The target is the excisionase family DNA binding protein from Deinococcus yavapaiensis KR-236.

Target sequence: MSDGVPNVLSLSVTADVLGVSYETLRGQADRGHVACVQFTPRGKRWVRREEVERLARMLHVIPDFSHAL

Starting antibody Fv, numbered sequentially along each chain: VH: QVQLQQWGAGLLKPSETLSLTCAVYGGSFSGYYWSWIRQPPGKGLEWIGEINHSGKTSYNPSLKSRVTISVDTSKNQFSLKLSSVTAADTAVYYCARFKYGDYDVYSANWGQGTLVTVSS VL: DVVMTQSPLSLPVTPGEPASISCRSSQSVVDSFGINYLDWYLQKPGQSPQLLIYLASNRASGVPDRFSGSGSGTDFTLKISRVEAEDVGVYYCMQRLSDTITFGQGTKVEIK

Predicted complex (target, then binder):
């Protein structure tokens, strides 16, 4: 069953889903507190959907995945 | 505003080890690639290598056997060692910071440069 | 390694005239998302390199709009619509897609 949400989200979209600022989420990713995937050596960082859900639980927020559609 | 300041010995004899340090002021150390680039007098730019905050390195294959880049996150510093220098290693050496590809507004910050001369 | 080839290597210019610099890569510098990891730097005399254009076409902060970048894949161009005296120096293209970062040879722009 697919709800149309991609398996990986950008940091920007992840921030929107979690209701936090991009700068805050980026800072956490820079410090290693967000598990990220890169498909090229210096490329864009992506967040797997399960990590977004983990962050939502840690932050005690209901993730709004409509931002990912 | 991010500033990179670099220092180290500027005059070496052949076979010595070049050692330079770069300190980061006014910005985050983690989440970036930290690089060393050199420029022989009157010539172009050559990438030496890079390190991220976790200590993962990548080196220019032409220099890899002689290069060590390391990081000291407690001091917001990273360093270059280049062993067994010759006159061909005479250059201005720059440290630089490069962002990941996910930043909306990209920037690159360079140190002031250090001339290293290898005498004959 | 990805070889970056610039032309011309020397570019004497008259102030007020346009200038164009070509950069070609031996391999594609575009990722699967269509992003071109090609930057342009200017090194003014006696200074460190400064970023002009990132990801082929985006001007860095504070860079005047007379500078523009274009191209995709392996062929890239930097244009200066009207050269000013402060634009003299050496221009480098740089790719950062591959494991090894590589620069073009440089294009020296000077007032004739």
């Amino acid at each position: 069953m697919s709800d149309g949400v991609p398996n990986v989200l950008s940091l920007s979209v992840t921030a929107d889903v979690l209701g936090v600022s991009y700068e805050t989420l980026r800072g956490q990713a820079d410090r290693g507190h967000v598990a990220c995937v890169q498909f090229t050596p210096r490329g864009k960082r992506w967040v797997r959907r399960e990590e977004v859900e983990r962050l939502a639980r840690m932050l005690h927020v209901i993730p709004d995945f409509s931002h990912a559609l | 505003q991010v500033q990179l300041q670099q220092w180290g010995a500027g005059l070496l004899k052949p076979s010595e080890t070049l050692s330079l340090t770069c300190a980061v002021y006014g910005g985050s150390f983690s989440g970036y690639y930290w690089s060393w680039i050199r420029q022989p007098p009157g010539k172009g730019l050559e990438w030496i290598g890079e390190i991220n905050h976790s200590g993962k390195t990548s080196y220019n294959p032409s220099l890899k056997s002689r290069v060590t880049i390391s990081v000291d996150t407690s001091k917001n510093q990273f360093s270059l060692k280049l062993s067994s220098v010759t006159a061909a290693d005479t250059a201005v050496y720059y440290c630089a910071r490069f962002k990941y590809g996910d930043y909306d507004v990209y920037s690159a910050n360079w140190g002031q440069g250090t001339l290293v001369t290898v005498s004959s | 390694d990805v070889v970056m080839t610039q032309s011309p290597l020397s570019l004497p210019v008259t102030p007020g005239e346009p200038a164009s610099i070509s950069c070609r890569s031996s391999q594609s510098v575009v990722d699967s998302f269509g992003i071109n990891y090609l930057d342009w730097y200017l090194q003014k005399p006696g200074q460190s390199p400064q970023l002009l254009i990132y990801l082929a076409s985006n001007r860095a902060s504070g860079v005047p709009d007379r500078f523009s970048g274009s191209g995709s894949g392996t062929d890239f161009t930097l244009k200066i619509s009207r050269v000013e005296a402060e634009d003299v120096g050496v221009y480098y293209c740089m790719q950062r897609l591959s494991d090894t970062i590589t620069f073009g040879q440089g294009t020296k722009v000077e007032i004739k």

All structures and binding outcomes here come from computation, not measurement.

## Variant 1: heavy Y100H

Heavy Y100, in CDR-H3, rests against target R45. Does Y100H push predicted affinity up or down?

Prediction: Neither, it seems, so the starting design remains the current lead.

Histidine keeps that contact and hydrogen-bonds to target Q38, while light Y37 gains a hydrogen bond to the target K44 backbone. Heavy D102, however, loses its contacts with target Y22 and K44. The gains and losses may cancel.

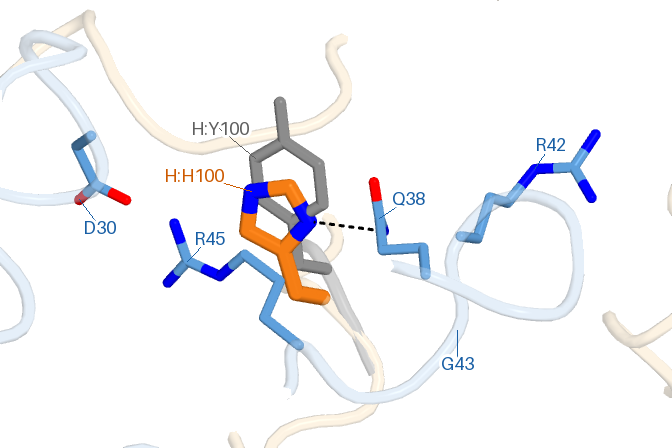
Heavy Y100H (old side chain gray, new orange) near target Q38, R42 and R45 (blue). In every panel, a dashed line is a polar contact in that particular model; the discussion ignores those that don't recur across predictions.

## Variant 2: heavy S30Y

Heavy S30, in CDR-H1, only grazes target D30. How does S30Y fare against the current lead?

Prediction: It fares better and becomes the lead.

Tyrosine lies against target D30 and R31, and heavy K99 gains a salt bridge to target D30. The larger side chain probably reaches helical surface that serine cannot cover.

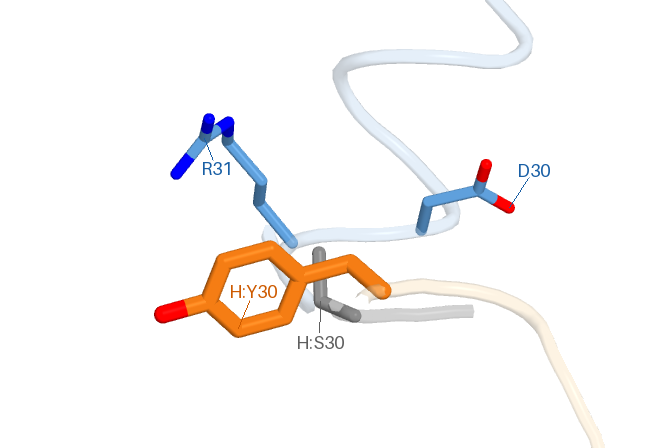
Heavy S30Y beside target D30 and R31.

## Variant 3: heavy S58V/G101Y/D102V

Heavy S58 brushes target R42, and heavy G101 skims target R42, G43 and K44. Heavy D102 forms a salt bridge with target R45, touches K44 and hydrogen-bonds through its backbone to Y22. Is S58V/G101Y/D102V expected to strengthen, weaken or preserve binding?

Prediction: It weakens binding greatly and is dropped.

No reliable bound structure emerges. Valine cannot replace the aspartate's salt bridge, which is a plausible cause, but the three mutations cannot be judged separately here.

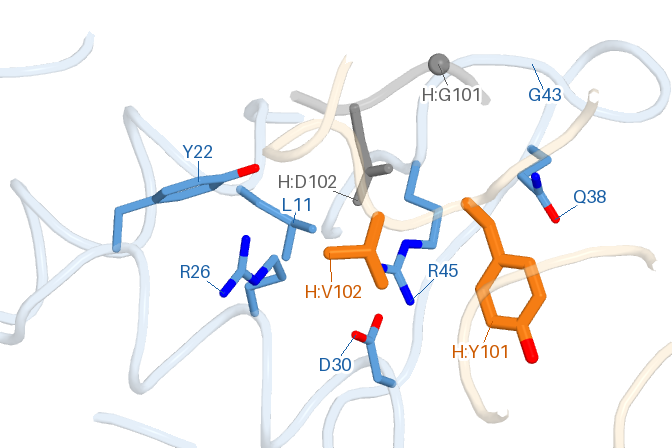
Heavy G101Y/D102V laid onto the earlier pose, with target Y22, G43 and R45.

## Variant 4: light F33M

Light F33, in CDR-L1, sits against target F39 and W46. If the current lead acquires F33M, which way does predicted binding move?

Prediction: Downward, most likely, so F33 stays.

The variant's placement on the target is uncertain. Methionine is hydrophobic too, but a flexible chain probably suits these aromatic neighbors less well than a flat ring.

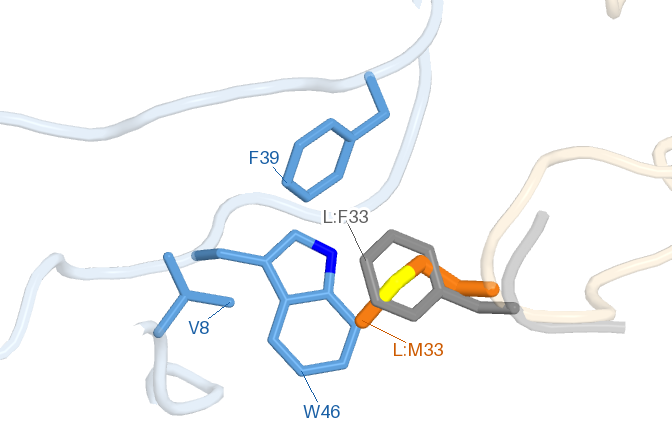
Light F33M with target V8, F39 and W46.

## Variant 5: light D31N

Light D31, in CDR-L1, makes only slight contact with target T40. Is D31N deleterious to predicted binding?

Prediction: Yes, deleterious, and the lead is unchanged.

There is no dependable pose, and so faint a contact does not explain the loss. Asparagine keeps the size but removes the charge, which may matter near a target loop rich in arginine and lysine.

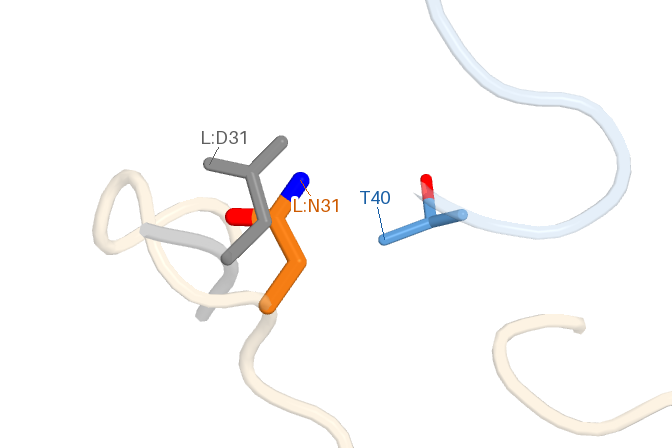
Light D31N near target T40.

## Variant 6: heavy G31S

Heavy G31, in CDR-H1, lies just within reach of target D30. Claim: G31S makes a better predicted binder than the current lead. Agree or disagree?

Prediction: Disagree; it binds worse, and glycine is kept.

The complex cannot be modelled with confidence. Glycine may permit a backbone shape or a close approach that a side chain hinders, though the contacts do not settle this.

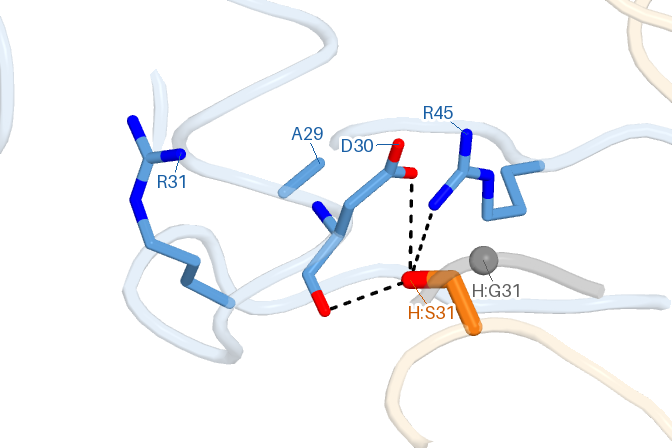
Heavy G31S with target A29, D30 and R31.

## Variant 7: heavy Y33P

Heavy Y33, in CDR-H1, hydrogen-bonds to target Q38 and leans on target R42. Would Y33P raise or lower predicted affinity?

Prediction: It lowers it sharply and is discarded.

No convincing pose is found. Proline has neither the hydroxyl for the hydrogen bond nor an aromatic face for the arginine, and it may also distort the backbone.

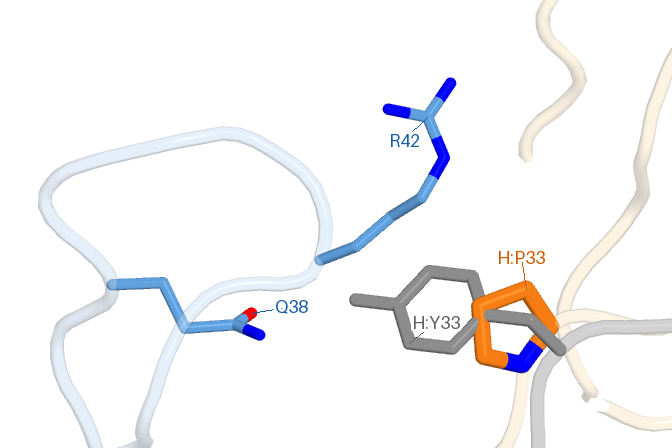
Heavy Y33P laid onto the earlier pose, with target Q38 and R42.

## Variant 8: heavy D102S, light F33I/S98F

Heavy D102 pairs with target R45 and touches Y22 and K44. Light F33 meets target F39 and W46, and the light S98 backbone hydrogen-bonds to target R42. How does heavy D102S with light F33I/S98F compare with the current lead?

Prediction: It fares far worse, and none of the mutations is kept.

The binding geometry is unresolved. The variant removes a charge, removes an aromatic ring and adds bulk near target R42, any of which could contribute.

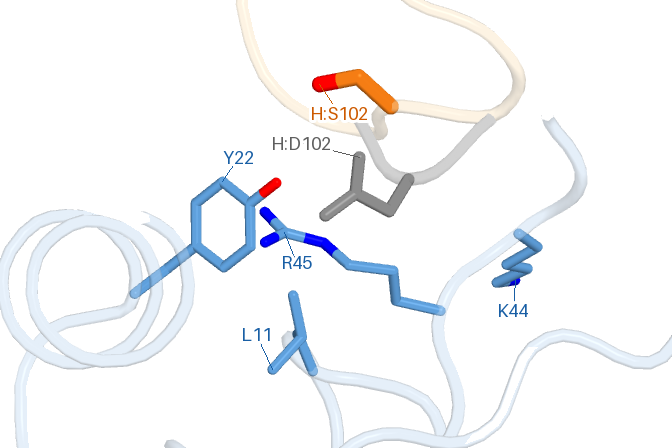
Heavy D102S laid onto the earlier pose, with target Y22, K44 and R45.

## Variant 9: heavy D102Q

Heavy D102 sits by target Y22 and K44, salt-bridged to R45. What is your estimate: does D102Q alone strengthen, weaken or preserve binding?

Prediction: It weakens it severely, by this estimate, so D102 stays.

No trustworthy pose results. Glutamine can hydrogen-bond, but it is longer and neutral. This position probably needs its negative charge, which also fits the losses in the variants carrying valine and serine.

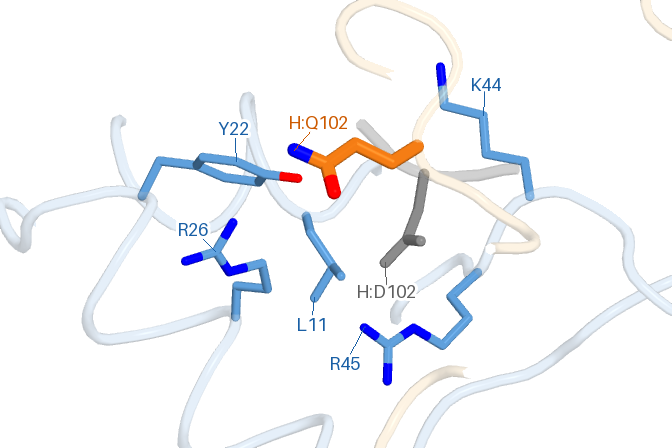
Heavy D102Q laid onto the earlier pose, with target R26, K44 and R45.

## Variant 10: heavy Y100F

In the current lead, heavy Y100 lies against target R42. Suppose it becomes phenylalanine: where does predicted binding go?

Prediction: Probably nowhere; it stays flat, and Y100 is retained.

Phenylalanine keeps the contact, while heavy K99 ends up near the like-charged target R45. Together with the histidine result, this suggests that the tyrosine hydroxyl is dispensable and other flat rings can serve.

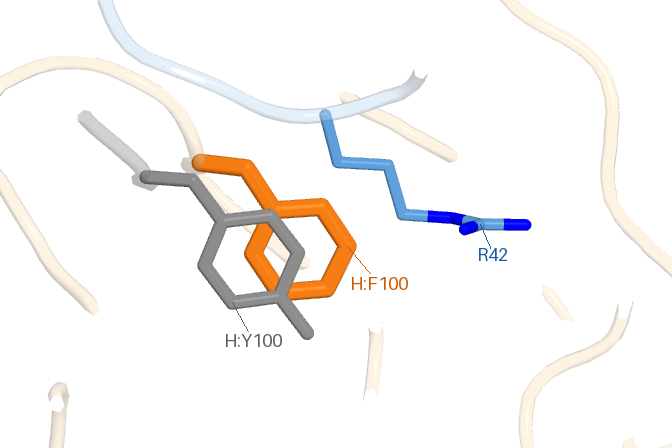
Heavy Y100F beside target R42.

## Variant 11: heavy G31A/Y33H, light Y37F

Heavy G31 grazes target D30, heavy Y33 engages target Q38 and R42, and light Y37 covers target G43. Does heavy G31A/Y33H with light Y37F harm predicted binding?

Prediction: Yes, badly, and the variant is set aside.

Its pose is uncertain. Both heavy positions have already suffered from other single mutations, so either could be responsible. The value of the light Y37 hydroxyl remains unknown.

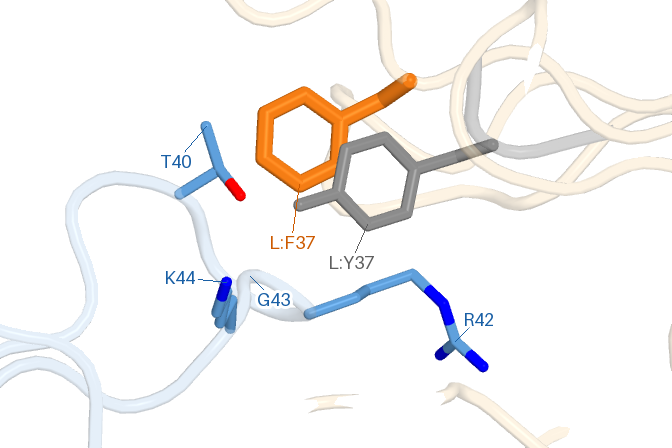
Light Y37F with target T40, R42, G43 and K44.

## Variant 12: heavy E50I

Heavy E50, in CDR-H2, forms a salt bridge with target R42. Claim: E50I improves on the current lead's predicted binding. Agree or disagree?

Prediction: Disagree; it binds far worse, and E50 stays.

The model finds no reliable docking. Target R42 is surrounded by binder residues from both chains, and isoleucine probably leaves its enclosed positive charge without a counter-charge.

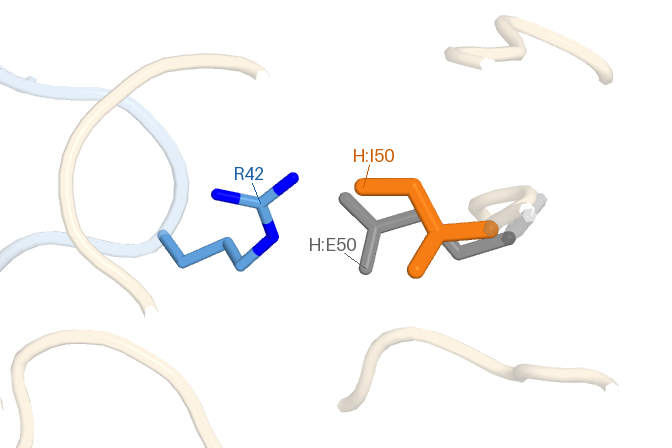
Heavy E50I laid onto the earlier pose, with target R42.

## Variant 13: heavy G31N/Y100L, light F33L

Heavy G31 brushes target D30, heavy Y100 touches target R42, and light F33 lies against target F39 and W46. Does heavy G31N/Y100L with light F33L send predicted affinity up or down?

Prediction: Far down, leaving the lead as it is.

No well-defined complex appears. The result fits the earlier preferences for heavy G31 and light F33, so it cannot show whether heavy position 100 tolerates leucine.

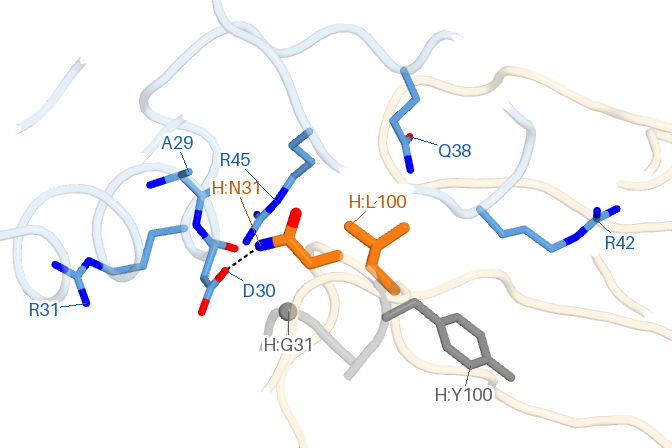
Heavy G31N/Y100L with target D30, R31, R42 and R45.

## Variant 14: heavy K99E/Y103D, light L97P

Heavy K99 has a salt bridge to target D30. Heavy Y103 rests on target R26 and hydrogen-bonds to target D30, and light L97 touches target T40. How does heavy K99E/Y103D with light L97P fare against the current lead?

Prediction: It fares better, and all three mutations enter the lead.

Heavy E99 forms a salt bridge with target R26, heavy D103 lies against target Y22, and light P97 keeps the T40 contact. Elsewhere, heavy Y100 reaches target Q38, light F33 reaches target V8, and light R96 hydrogen-bonds to the target R42 backbone. A more acidic CDR-H3 plausibly suits this basic surface, but no single mutation can be credited.

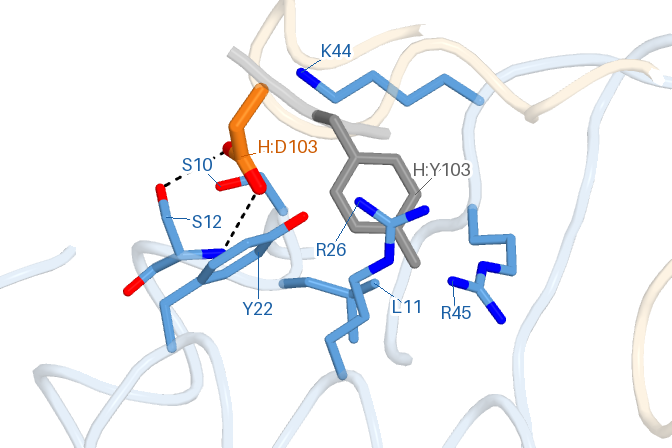
Heavy Y103D with target S12, Y22, R26 and K44.

## Variant 15: light I35E

Light I35, in CDR-L1, rests against target K44. Should we expect I35E to strengthen, weaken or preserve binding?

Prediction: It weakens it, by this estimate, and I35 is kept.

Glutamate forms no steady contact with the target, despite the nearby lysine. Light F33 loses target V8, although light Y37 and P97 gain contacts with target T40. Isoleucine probably supplies nonpolar packing against the lysine's carbon chain that an acid cannot replace.

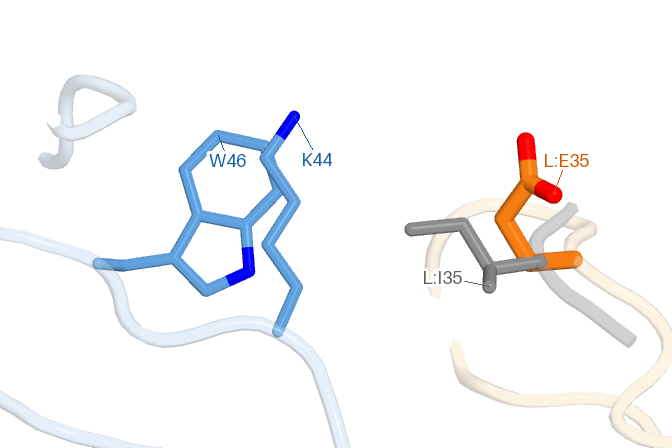
Light I35E with target K44 and W46.

## Variant 16: heavy G101Y

Heavy G101 now makes only glancing contact with target K44. If the current lead takes on G101Y alone, which way does predicted binding move?

Prediction: Upward, most likely, and this becomes the lead.

Tyrosine settles against target K44. That added surface apparently outweighs the loss of hydrogen bonds from heavy D102 and light R96 to the target backbone, and of light P97 packing against target T40. Variant 3 also carried G101Y, so its loss more likely came from the accompanying mutations, although the background has changed since.

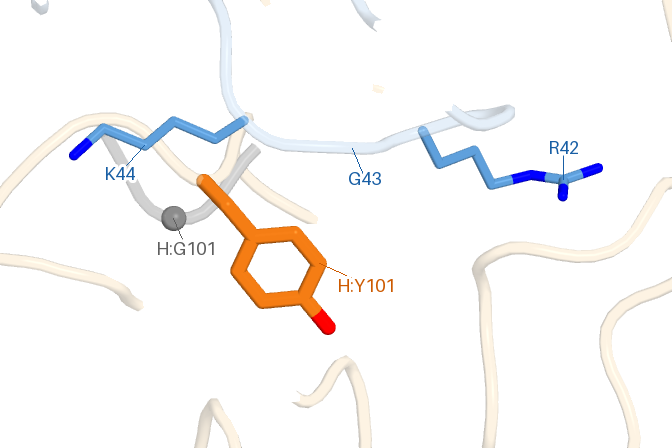
Heavy G101Y with target R42, G43 and K44.

## Variant 17: heavy Y101G, light F33E/P97F

Heavy Y101 lies against target K44, light F33 contacts target V8, F39 and W46, and light P97 skims target T40 and P41. Is heavy Y101G with light F33E/P97F detrimental to predicted binding?

Prediction: Yes, detrimental, so the lead stands.

Heavy G101 only grazes target K44. Light E33 still meets target F39 and W46 but loses V8, while light F97 rests on target T40. Among other shifts, heavy Y33 loses its bond to target Q38 and light R96 releases target R42. Undoing the previous gain and putting a charge on a hydrophobic patch may both contribute.

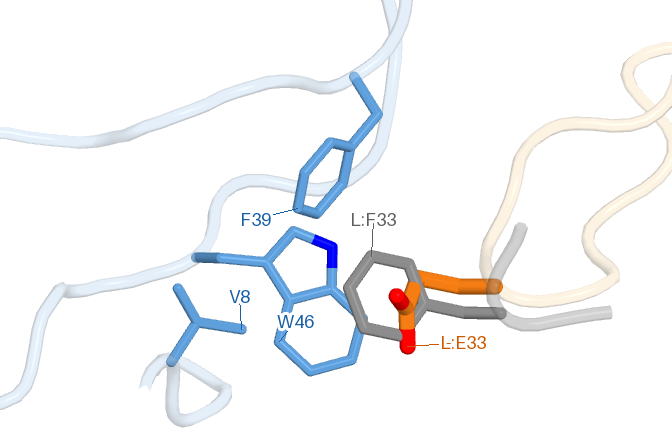
Light F33E with target V8, F39 and W46.

## Variant 18: heavy Y30S

Heavy Y30 now touches target R31. Claim: returning to serine with Y30S gives a better predicted binder than the current lead. Agree or disagree?

Prediction: Disagree; it is about equal, and Y30 stays.

Serine only brushes target D30 and R31. The earlier benefit of tyrosine therefore seems to depend on context. It came with a salt bridge from heavy K99 to target D30, which the lead no longer has.

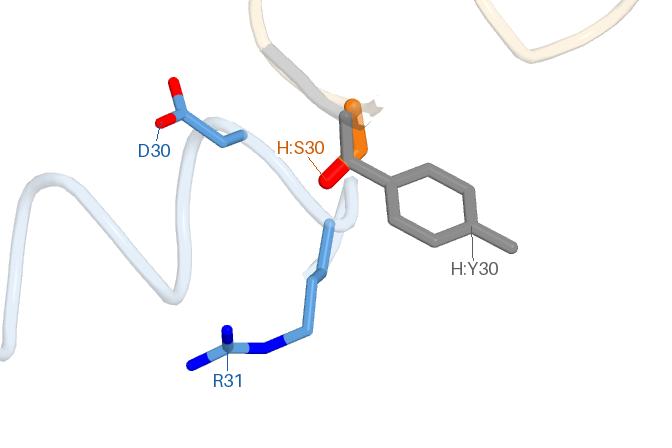
Heavy Y30S beside target D30 and R31.

## The final design

The best design is variant 16, carrying heavy S30Y/K99E/G101Y/Y103D and light L97P. It is predicted to bind far better than the starting design, with moderate confidence in the modelled interface.

Final sequences: VH: QVQLQQWGAGLLKPSETLSLTCAVYGGSFYGYYWSWIRQPPGKGLEWIGEINHSGKTSYNPSLKSRVTISVDTSKNQFSLKLSSVTAADTAVYYCARFEYYDDDVYSANWGQGTLVTVSS VL: DVVMTQSPLSLPVTPGEPASISCRSSQSVVDSFGINYLDWYLQKPGQSPQLLIYLASNRASGVPDRFSGSGSGTDFTLKISRVEAEDVGVYYCMQRPSDTITFGQGTKVEIK

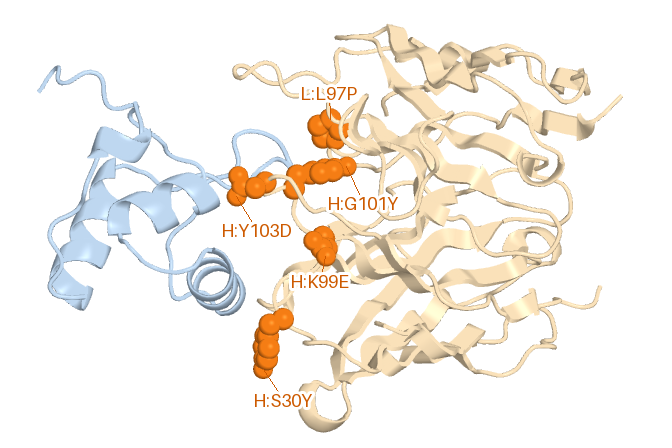
The final complex, with the target pale blue, the binder pale orange and the side chains that differ from the start as orange spheres.

## What the target favors

The predictions favor a binder that encloses target R42. Heavy E50 supplies the counter-charge, heavy Y33 and light I101 flank the arginine, and the backbones of light R96, S98 and D99 hydrogen-bond to it. Heavy Y33 also bonds to target Q38.

They also favor an acidic CDR-H3. In the final model, heavy D102 pairs with target R26 and R45, heavy E99 with target R26, and heavy D103 with target K44 while hydrogen-bonding to S12. The evidence is firmest for D102, since E99 and D103 arrive only together with light P97.

Packing carries the rest: an aromatic ring at light 33 for target V8, F39 and W46, and tyrosine at heavy 101 with isoleucine at light 35 for target K44. Heavy 100 accepts tyrosine, phenylalanine or histidine, and heavy 30 accepts tyrosine or serine in the final background.

The predictions argue against neutralizing heavy E50, heavy D102 or light D31, adding a side chain at heavy G31, placing proline at heavy 33, or giving up the ring at light 33. They do not reward negative charge everywhere: at light 35, the nonpolar side chain is preferred even beside a target lysine.